A lysine on a helix of the bacterial quinol monooxygenase YgiN stood at the centre of the site, offering an antibody both a charged tip and a long hydrocarbon stem.

The target sequence was: MKSFLFTLAAAFLLMTTAPAAEAPYRHVVLFKFKDSASPEQVQDIEKAFGELATKIDTVKGYEWGINVSPEGLNDGFTHCFFVTFADKAGLEVYLPHAAHQEFVKQLKPLLDKVCVVDYVAK

The starting antibody Fv was: VH: QVQLVQSGAEVKKPGASVKVSCKAFGYNFLLYNIHWVRQAPGQGLEWVGWIDPFIGVTRYAQKFQGRVTMTRDTSISTAYMELSRLRSDDTAVYYCARALDPNSNLAWDYWGQGTMVTVSS VL: DIQMTQSPSSVSASVGDRVTIACQASQSGDYVYNWYQQRPGKAPQLLIYKATNLHSGVPSRFSGSGSGTDFTLTINSLQPEDFATYYCQQSNSNSSTFGGGTKLEIK

Structure prediction before any mutation:
């Protein structure tokens, strides 16, 4: 008969784990580079984006990769950069930041197009 | 064809605000900064400020600090300039202009047609 | 604050004349100097950027020169369509300043 007490305690413990943290704010950036951008210039942007993520304190997570999607639905985008903030206020610090402005100056001449998706994690 | 098309003429009373739009055609709106310039009747050109549409960063001439706000809507390739607490000496044609080069704000090659803003009691 | 002094404020000339417009900055620095043409009732149009570079589509009778704080726009062999107001501009990444303008009238 003592097994029922352990089951109730475990259920009560799970019921007290309320969501305490705000859902992360995700900033997802897709790039397609101009045909005239050299592999070295593209690699410089890849490196610069990673450095940017370390220079801005509100960036809580960062990853990136080359688009390897097999479905032919990527509209020619080659690069995905996935930036995580604690909340929208983190993005609002990031966008005007001096380091971000310098990165954008380096980036713009090499871009064909960009797509940005911002969302709050569900 | 690169083109900037501005909103129509406006008549305002002193103390009001005005918001002028500038819609871009024929190029990637995100890659070139937009400048705003005004010209009072019979007067020269006066720089108001610029916006980088990529990230929404702005610079304003000191004369307009605290009264001007520049914004954009990237989904419709449109820049905006809002001037508040209007005075009669804000009566002018307001132009938007595109920076020549993605790397600099130094010269401007395409201009909107201008928007006449008249401030009178 | 940077000031741009442009002279003359107006000039009267005949078709075929050579016209020179001067512009002087109050300070030197990391600035770029440009020239614009404005016809009556129209928006300005870029003529010369970075002191000497002719913008695409601008006739070769227009030229720019100068260095330091002193810059010149020259129109060789004035044409009827050159009847306009001309502005010099000093720019950097943070700000821009225009000269007072020169109205070019045909005699």
């Amino acid at each position: 008969m003592k097994s029922f007490l352990f089951t109730l305690a475990a259920a009560f413990l799970l019921m007290t784990t309320a969501p305490a943290a705000e859902a992360p704010y995700r900033h997802v950036v897709l790039f397609k580079f101009k045909d005239s951008a050299s592999p070295e210039q593209v690699q410089d942007i890849e490196k610069a984006f990673g450095e940017l993520a370390t220079k801005i304190d509100t960036v809580k997570g960062y990853e990136w990769g080359i688009n390897v999607s097999p479905e032919g639905l990527n509209d020619g985008f080659t690069h995905c950069f996935f930036v995580t903030f604690a909340d929208k206020a983190g993005l609002e610090v990031y966008l005007p930041h001096a380091a971000h402005q310098e990165f954008v100056k380096q980036l713009k001449p090499l871009l064909d197009k960009v797509c940005v998706v911002d969302y709050v994690a569900k | 064809q690169v083109q900037l098309v501005q909103s129509g003429a406006e008549v305002k009373k002193p103390g009001a605000s005005v918001k002028v739009s500038c819609k871009a055609f024929g190029y990637n709106f995100l890659l070139y900064n937009i400048h705003w310039v005004r010209q009072a009747p019979g007067q020269g050109l006066e720089w108001v400020g610029w916006i980088d549409p990529f990230i929404g960063v702005t610079r304003y001439a000191q004369k307009f600090q605290g009264r001007v706000t520049m914004t954009r809507d990237t989904s419709i390739s449109t820049a905006y300039m809002e001037l508040s607490r209007l005075r009669s000496d804000d009566t002018a044609v307001y132009y938007c202009a595109r920076a020549l080069d993605p790397n600099s704000n130094l010269a401007w090659d395409y201009w909107g047609q201008g928007t006449m803003v008249t401030v009178s009691s | 604050d940077i000031q741009m002094t442009q002279s003359p404020s107006s000039v009267s000339a005949s078709v075929g004349d050579r016209v020179t417009i001067a512009c002087q900055a109050s300070q030197s620095g990391d600035y770029v100097y440009n020239w614009y043409q404005q016809r009556p009732g129209k928006a300005p149009q870029l003529l010369i950027y970075k002191a000497t570079n002719l913008h695409s589509g601008v006739p070769s009778r227009f030229s720019g020169s100068g260095s330091g704080t002193d810059f010149t726009l020259t129109i060789n062999s004035l044409q009827p369509e050159d009847f306009a107001t001309y502005y010099c501009q000093q720019s950097n990444s943070n700000s821009s300043t225009f000269g007072g303008g020169t109205k070019l009238e045909i005699k």

All structures and outcomes here were computed, and none was confirmed by experiment. Numbering ran sequentially along each chain, without an antibody scheme.

That lysine, target K108, began with a salt bridge to heavy-chain D52 and a hydrogen bond to heavy-chain N33, while heavy-chain L31 and F54 lay against it and target L111. Farther out, heavy-chain I55 and V57 met target Q101, heavy-chain N103 touched target P109, and heavy-chain N28 hydrogen-bonded to the backbone of target D112. Each candidate was made from the best design so far, called the template, and compared with it.

The first candidate, heavy-chain F54W in CDR-H2, probably impaired recognition of the target, according to the model. Phenylalanine had rested on a largely nonpolar patch formed by target V104, L107, K108, L111 and V114. The tryptophan variant could not be placed reliably, so crowding by the larger ring remained a guess. The template kept F54.

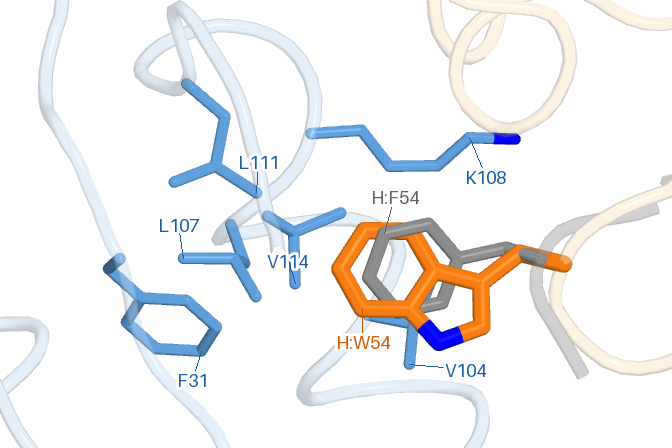
Heavy-chain F54W is shown near target V104, L107, K108, L111 and V114, with the old side chain gray, the new one orange and target residues blue. Here and below, any dashes link polar atoms that lie close in one sampled model; only those that persist from model to model count as bonds in the text.

Following heavy-chain D52E, also in CDR-H2, the complex was predicted to be more stable. Glutamate, one methylene longer, preserved the salt bridge to target K108, and its reach may have let the loops settle differently. Heavy-chain I55 gained contact with target L95 and V104, and heavy-chain N103 exchanged its contact with target P109 for a hydrogen bond to the K105 backbone. Meanwhile, heavy-chain L31 left target L111, and heavy-chain N33 lost its bond to K108. This candidate became the template.

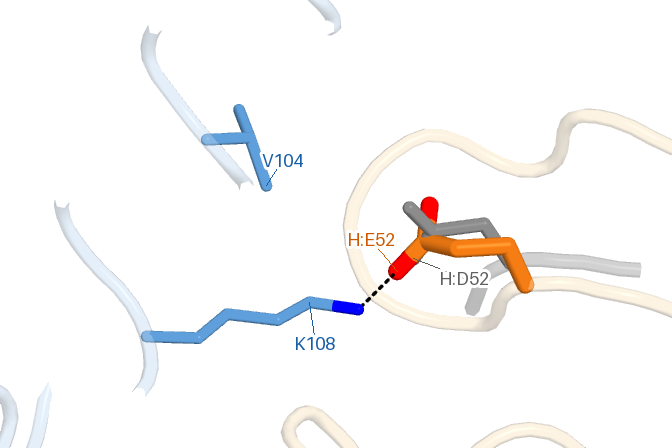
Heavy-chain D52E is shown with target V104 and K108.

The variant combining heavy-chain E52D+F54L with light-chain S93D was predicted to bind the target better. The restored aspartate still paired with target K108. At position 54, leucine touched only K108, where the ring had also covered target V104, L111 and V114. In CDR-L3, a serine with no lasting partner became an aspartate that formed a salt bridge with target K105.

Among the surrounding shifts, heavy-chain N33 recovered its bond to K108, heavy-chain L31 moved from K108 to L111, and heavy-chain V57 reached target P96. The new charge pair was a plausible source of the gain, but this candidate could not separate the mutations. All three were carried forward.

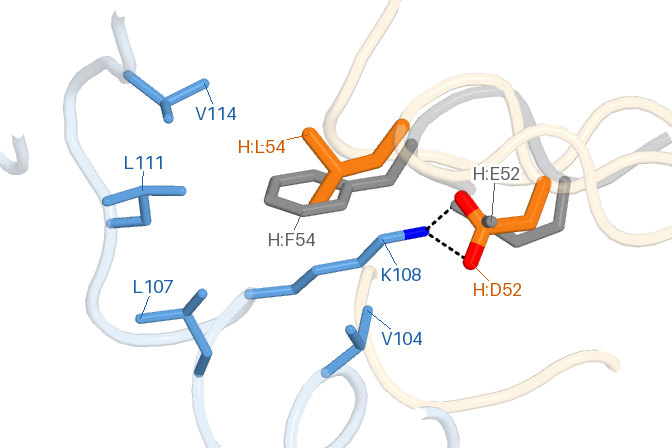
Heavy-chain E52D+F54L is shown with target V104, L107, K108, L111 and V114.

Following light-chain D93L, predicted binding to the target was reduced. The salt bridge to target K105 disappeared, and leucine found no stable contact in its place. Because leucine is branched like aspartate but uncharged, this comparison suggested that the charge was what counted. D93 stayed.

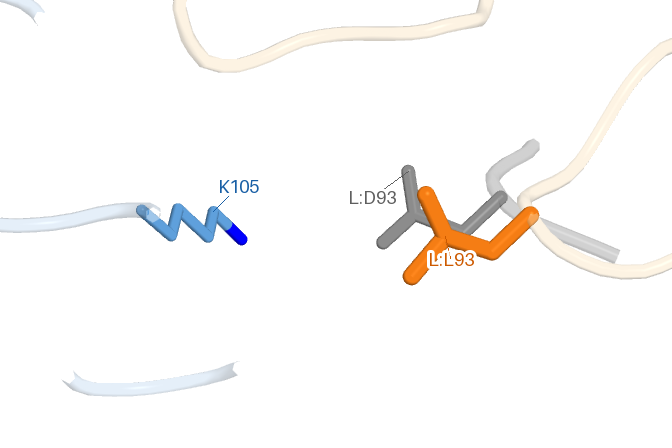
Light-chain D93L is shown with target K105.

Per the model, heavy-chain N103S in CDR-H3 probably enhanced recognition of the target. Asparagine had leaned on target K105 and P109, whereas serine touched only P109. A smaller polar group may have fitted more easily against the end of the helix, though the contacts alone did not explain the gain. S103 entered the template.

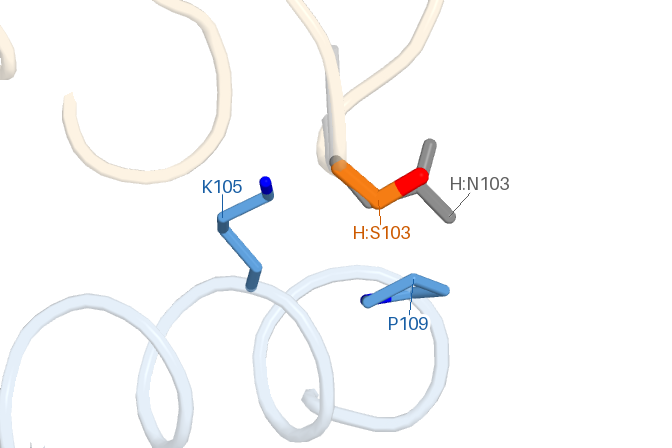
Heavy-chain N103S is shown with target K105 and P109.

With heavy-chain L31V+D52N+S103D, the modelled complex was less stable. Position 31, in CDR-H1, switched from target L111 to K108. Asparagine at 52 offered K108 a hydrogen bond in place of the salt bridge, and aspartate at 103 added contact with target K105 without forming a charge pair. Heavy-chain V57 also lost touch with target Q101. Neutralizing the partner of K108 was a reasonable suspect, but the blame could not be assigned to one mutation. The template was unchanged.

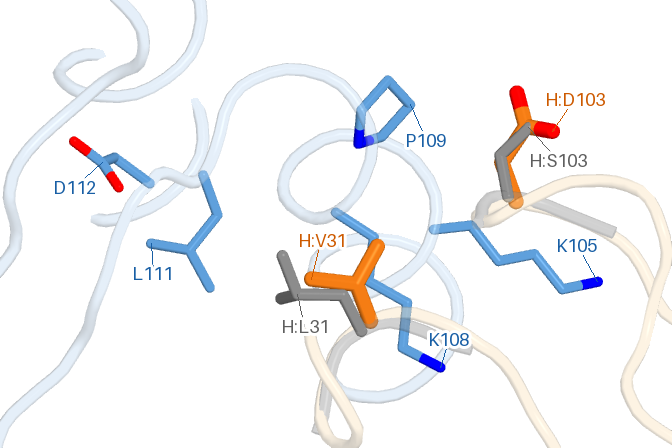
Heavy-chain L31V+S103D is shown with target K105, K108, P109, L111 and D112.

The heavy-chain V57L variant was expected to bind the target worse. Valine in this CDR-H2 position had nestled against target P96 and Q101, while leucine retained only Q101. Both side chains are hydrophobic, so shape probably mattered: valine branches close to the backbone, and leucine carries its bulk farther out. V57 was retained.

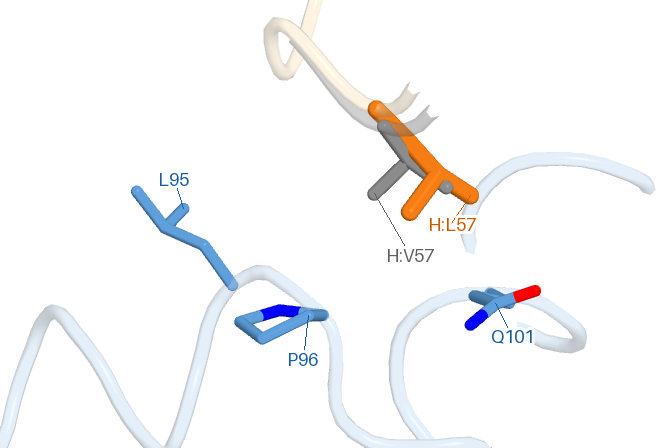
Heavy-chain V57L is shown with target L95, P96 and Q101.

After heavy-chain L31F, computed binding was essentially unaltered. Leucine had touched only target L111, and the ring spread across L111, D112, K113 and V114. Heavy-chain P102 also gained contact with target P109, but heavy-chain N28 lost its hydrogen bond to the D112 backbone. The broader packing and the lost bond may have cancelled out, and the template kept L31.

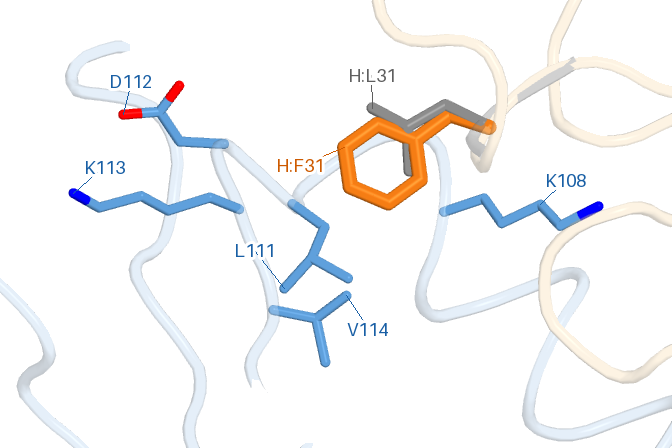
Heavy-chain L31F is shown with target K108, L111, D112, K113 and V114.

In the model, heavy-chain N33E in CDR-H1 probably impaired recognition of the target. Asparagine had hydrogen-bonded to target K108, but glutamate only grazed it. Opposite charges need suitable geometry to pair, and this longer acid may have been poorly aimed or repelled by heavy-chain D52, which already engaged the lysine. The mutation was dropped.

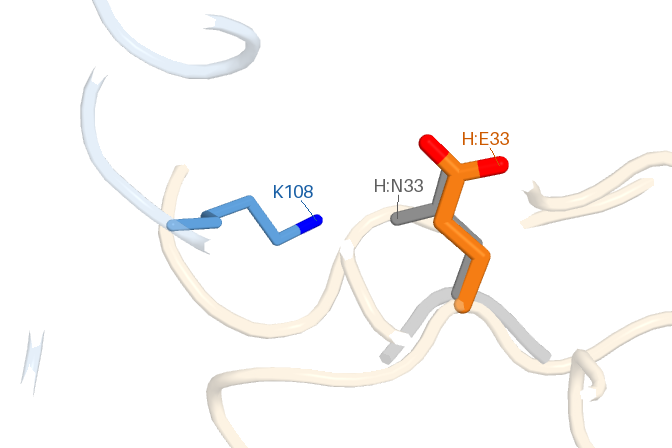
Heavy-chain N33E is shown with target K108.

Following heavy-chain V57Q, the predicted complex was far less stable. Glutamine stayed against target Q101 and even hydrogen-bonded to it, but contact with target P96 was gone. A polar group gives up bonds to water on entering an interface, so a new hydrogen bond need not be a net gain. Both longer replacements had now lost P96, suggesting that compact valine suited this spot, and it stayed.

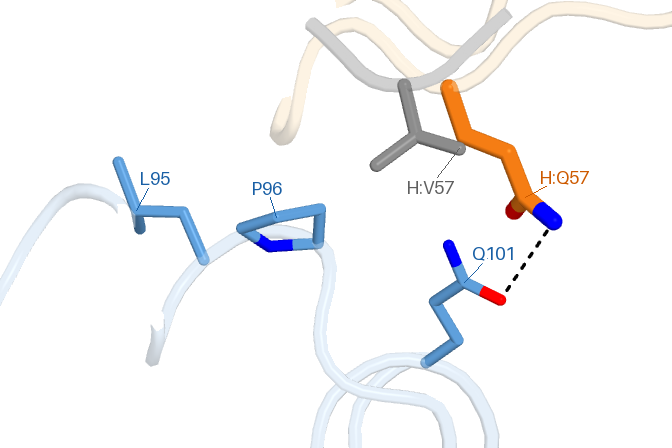
Heavy-chain V57Q is shown with target L95, P96 and Q101.

The candidate joining heavy-chain L31W+D52G to light-chain D93E was predicted to bind the target much worse. The original residues had supplied contact with target L111 and the salt bridges to target K108 and K105. No trustworthy arrangement emerged for the variant, so its contacts could not be read. Glycine necessarily removed the acid facing K108, but each mutation's share of the loss was unknown. None was kept.

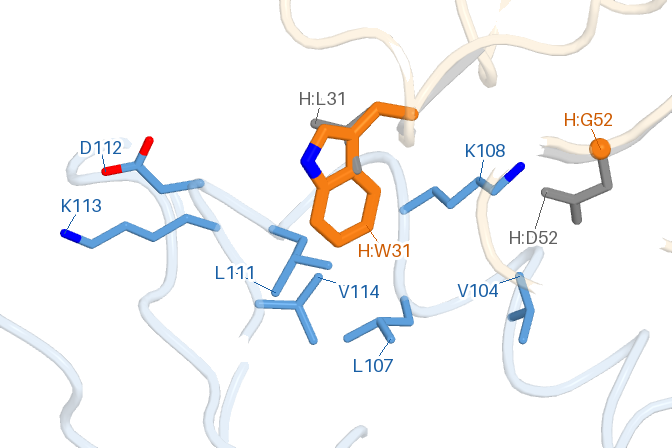
Heavy-chain L31W+D52G is shown laid onto the template's pose, near target V104, K108, L111, D112 and V114.

With heavy-chain L31Y, modelled binding was sharply reduced. Tyrosine maintained contact with target L111 and hydrogen-bonded to the D112 backbone, while heavy-chain N28 lost its own bond there. In CDR-H3, heavy-chain P102 came away from target K108 and heavy-chain S103 from target P109. Since phenylalanine had been tolerated, ring size alone was an unlikely cause; accommodating the hydroxyl may have shifted the antibody. The template stood.

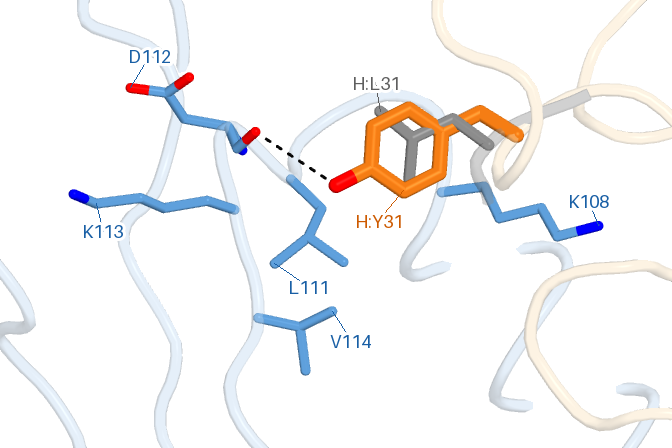
Heavy-chain L31Y is shown with target K108, L111, D112, K113 and V114.

Per the model, heavy-chain L31V on its own probably enhanced recognition of the target. Valine touched target K108 as well as L111. Heavy-chain L54 gained target L111, heavy-chain P102 gained target P109, and heavy-chain S103 traded P109 for a hydrogen bond to the target K105 backbone. The shorter side chain perhaps allowed closer seating of the loops. This candidate became the template, and it implied that the loss with heavy-chain L31V+D52N+S103D had come from the other mutations or from the combination.

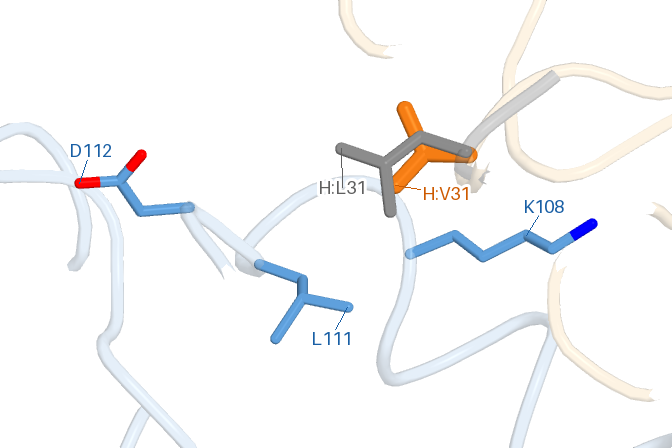
Heavy-chain L31V is shown with target K108, L111 and D112.

Following heavy-chain P102K in CDR-H3, the computed complex was less stable. Proline had lain against target K108 and P109. Lysine kept K108, lost P109 and brought a positive charge close to target K34. Repulsion, lost packing and a more flexible loop could each have contributed. P102 was retained.

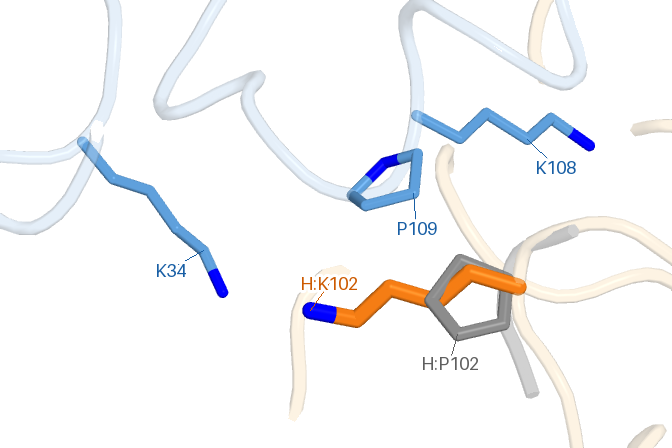
Heavy-chain P102K is shown with target K34, K108 and P109.

The best design overall carried heavy-chain L31V+F54L+N103S and light-chain S93D. It was predicted to bind far better than the start, with a confidently modelled interface.

Its sequence was: VH: QVQLVQSGAEVKKPGASVKVSCKAFGYNFLVYNIHWVRQAPGQGLEWVGWIDPLIGVTRYAQKFQGRVTMTRDTSISTAYMELSRLRSDDTAVYYCARALDPSSNLAWDYWGQGTMVTVSS VL: DIQMTQSPSSVSASVGDRVTIACQASQSGDYVYNWYQQRPGKAPQLLIYKATNLHSGVPSRFSGSGSGTDFTLTINSLQPEDFATYYCQQSNDNSSTFGGGTKLEIK

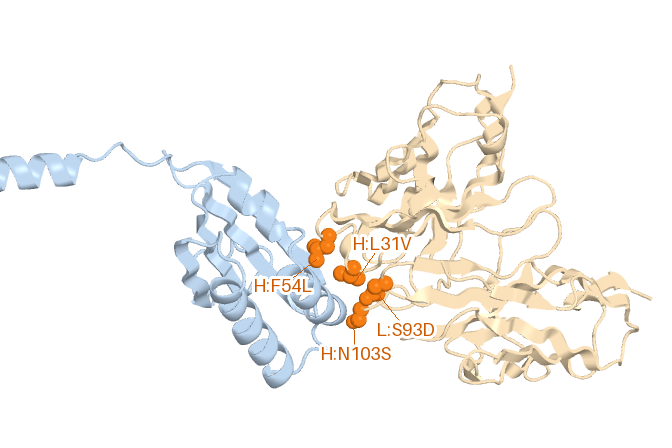
The whole final complex is shown with the target pale blue, the antibody pale orange and the side chains that differ from the start as orange spheres.

Against this target, the predictions favored well-placed acids facing the helix lysines: light-chain D93 for target K105, and heavy-chain D52 for target K108, supported by neutral heavy-chain N33. Glutamate at heavy-chain 52 had outranked aspartate in the starting background, so either acid deserved consideration.

Around those charges, the favored heavy chain was compact and nonpolar, with V31 and L54 against target K108 and L111, I55 against H100 and V104, V57 against P96, and P102 against K108 and P109, although L54 was never tested alone and I55 was never varied. Small polar residues, heavy-chain N28 and S103, bonded to the target backbone. The predictions disfavored losing the acid at light-chain 93 and, in the heavy chain, tyrosine at 31, glutamate at 33, tryptophan at 54, longer side chains at 57, and a lysine at 102 near target K34.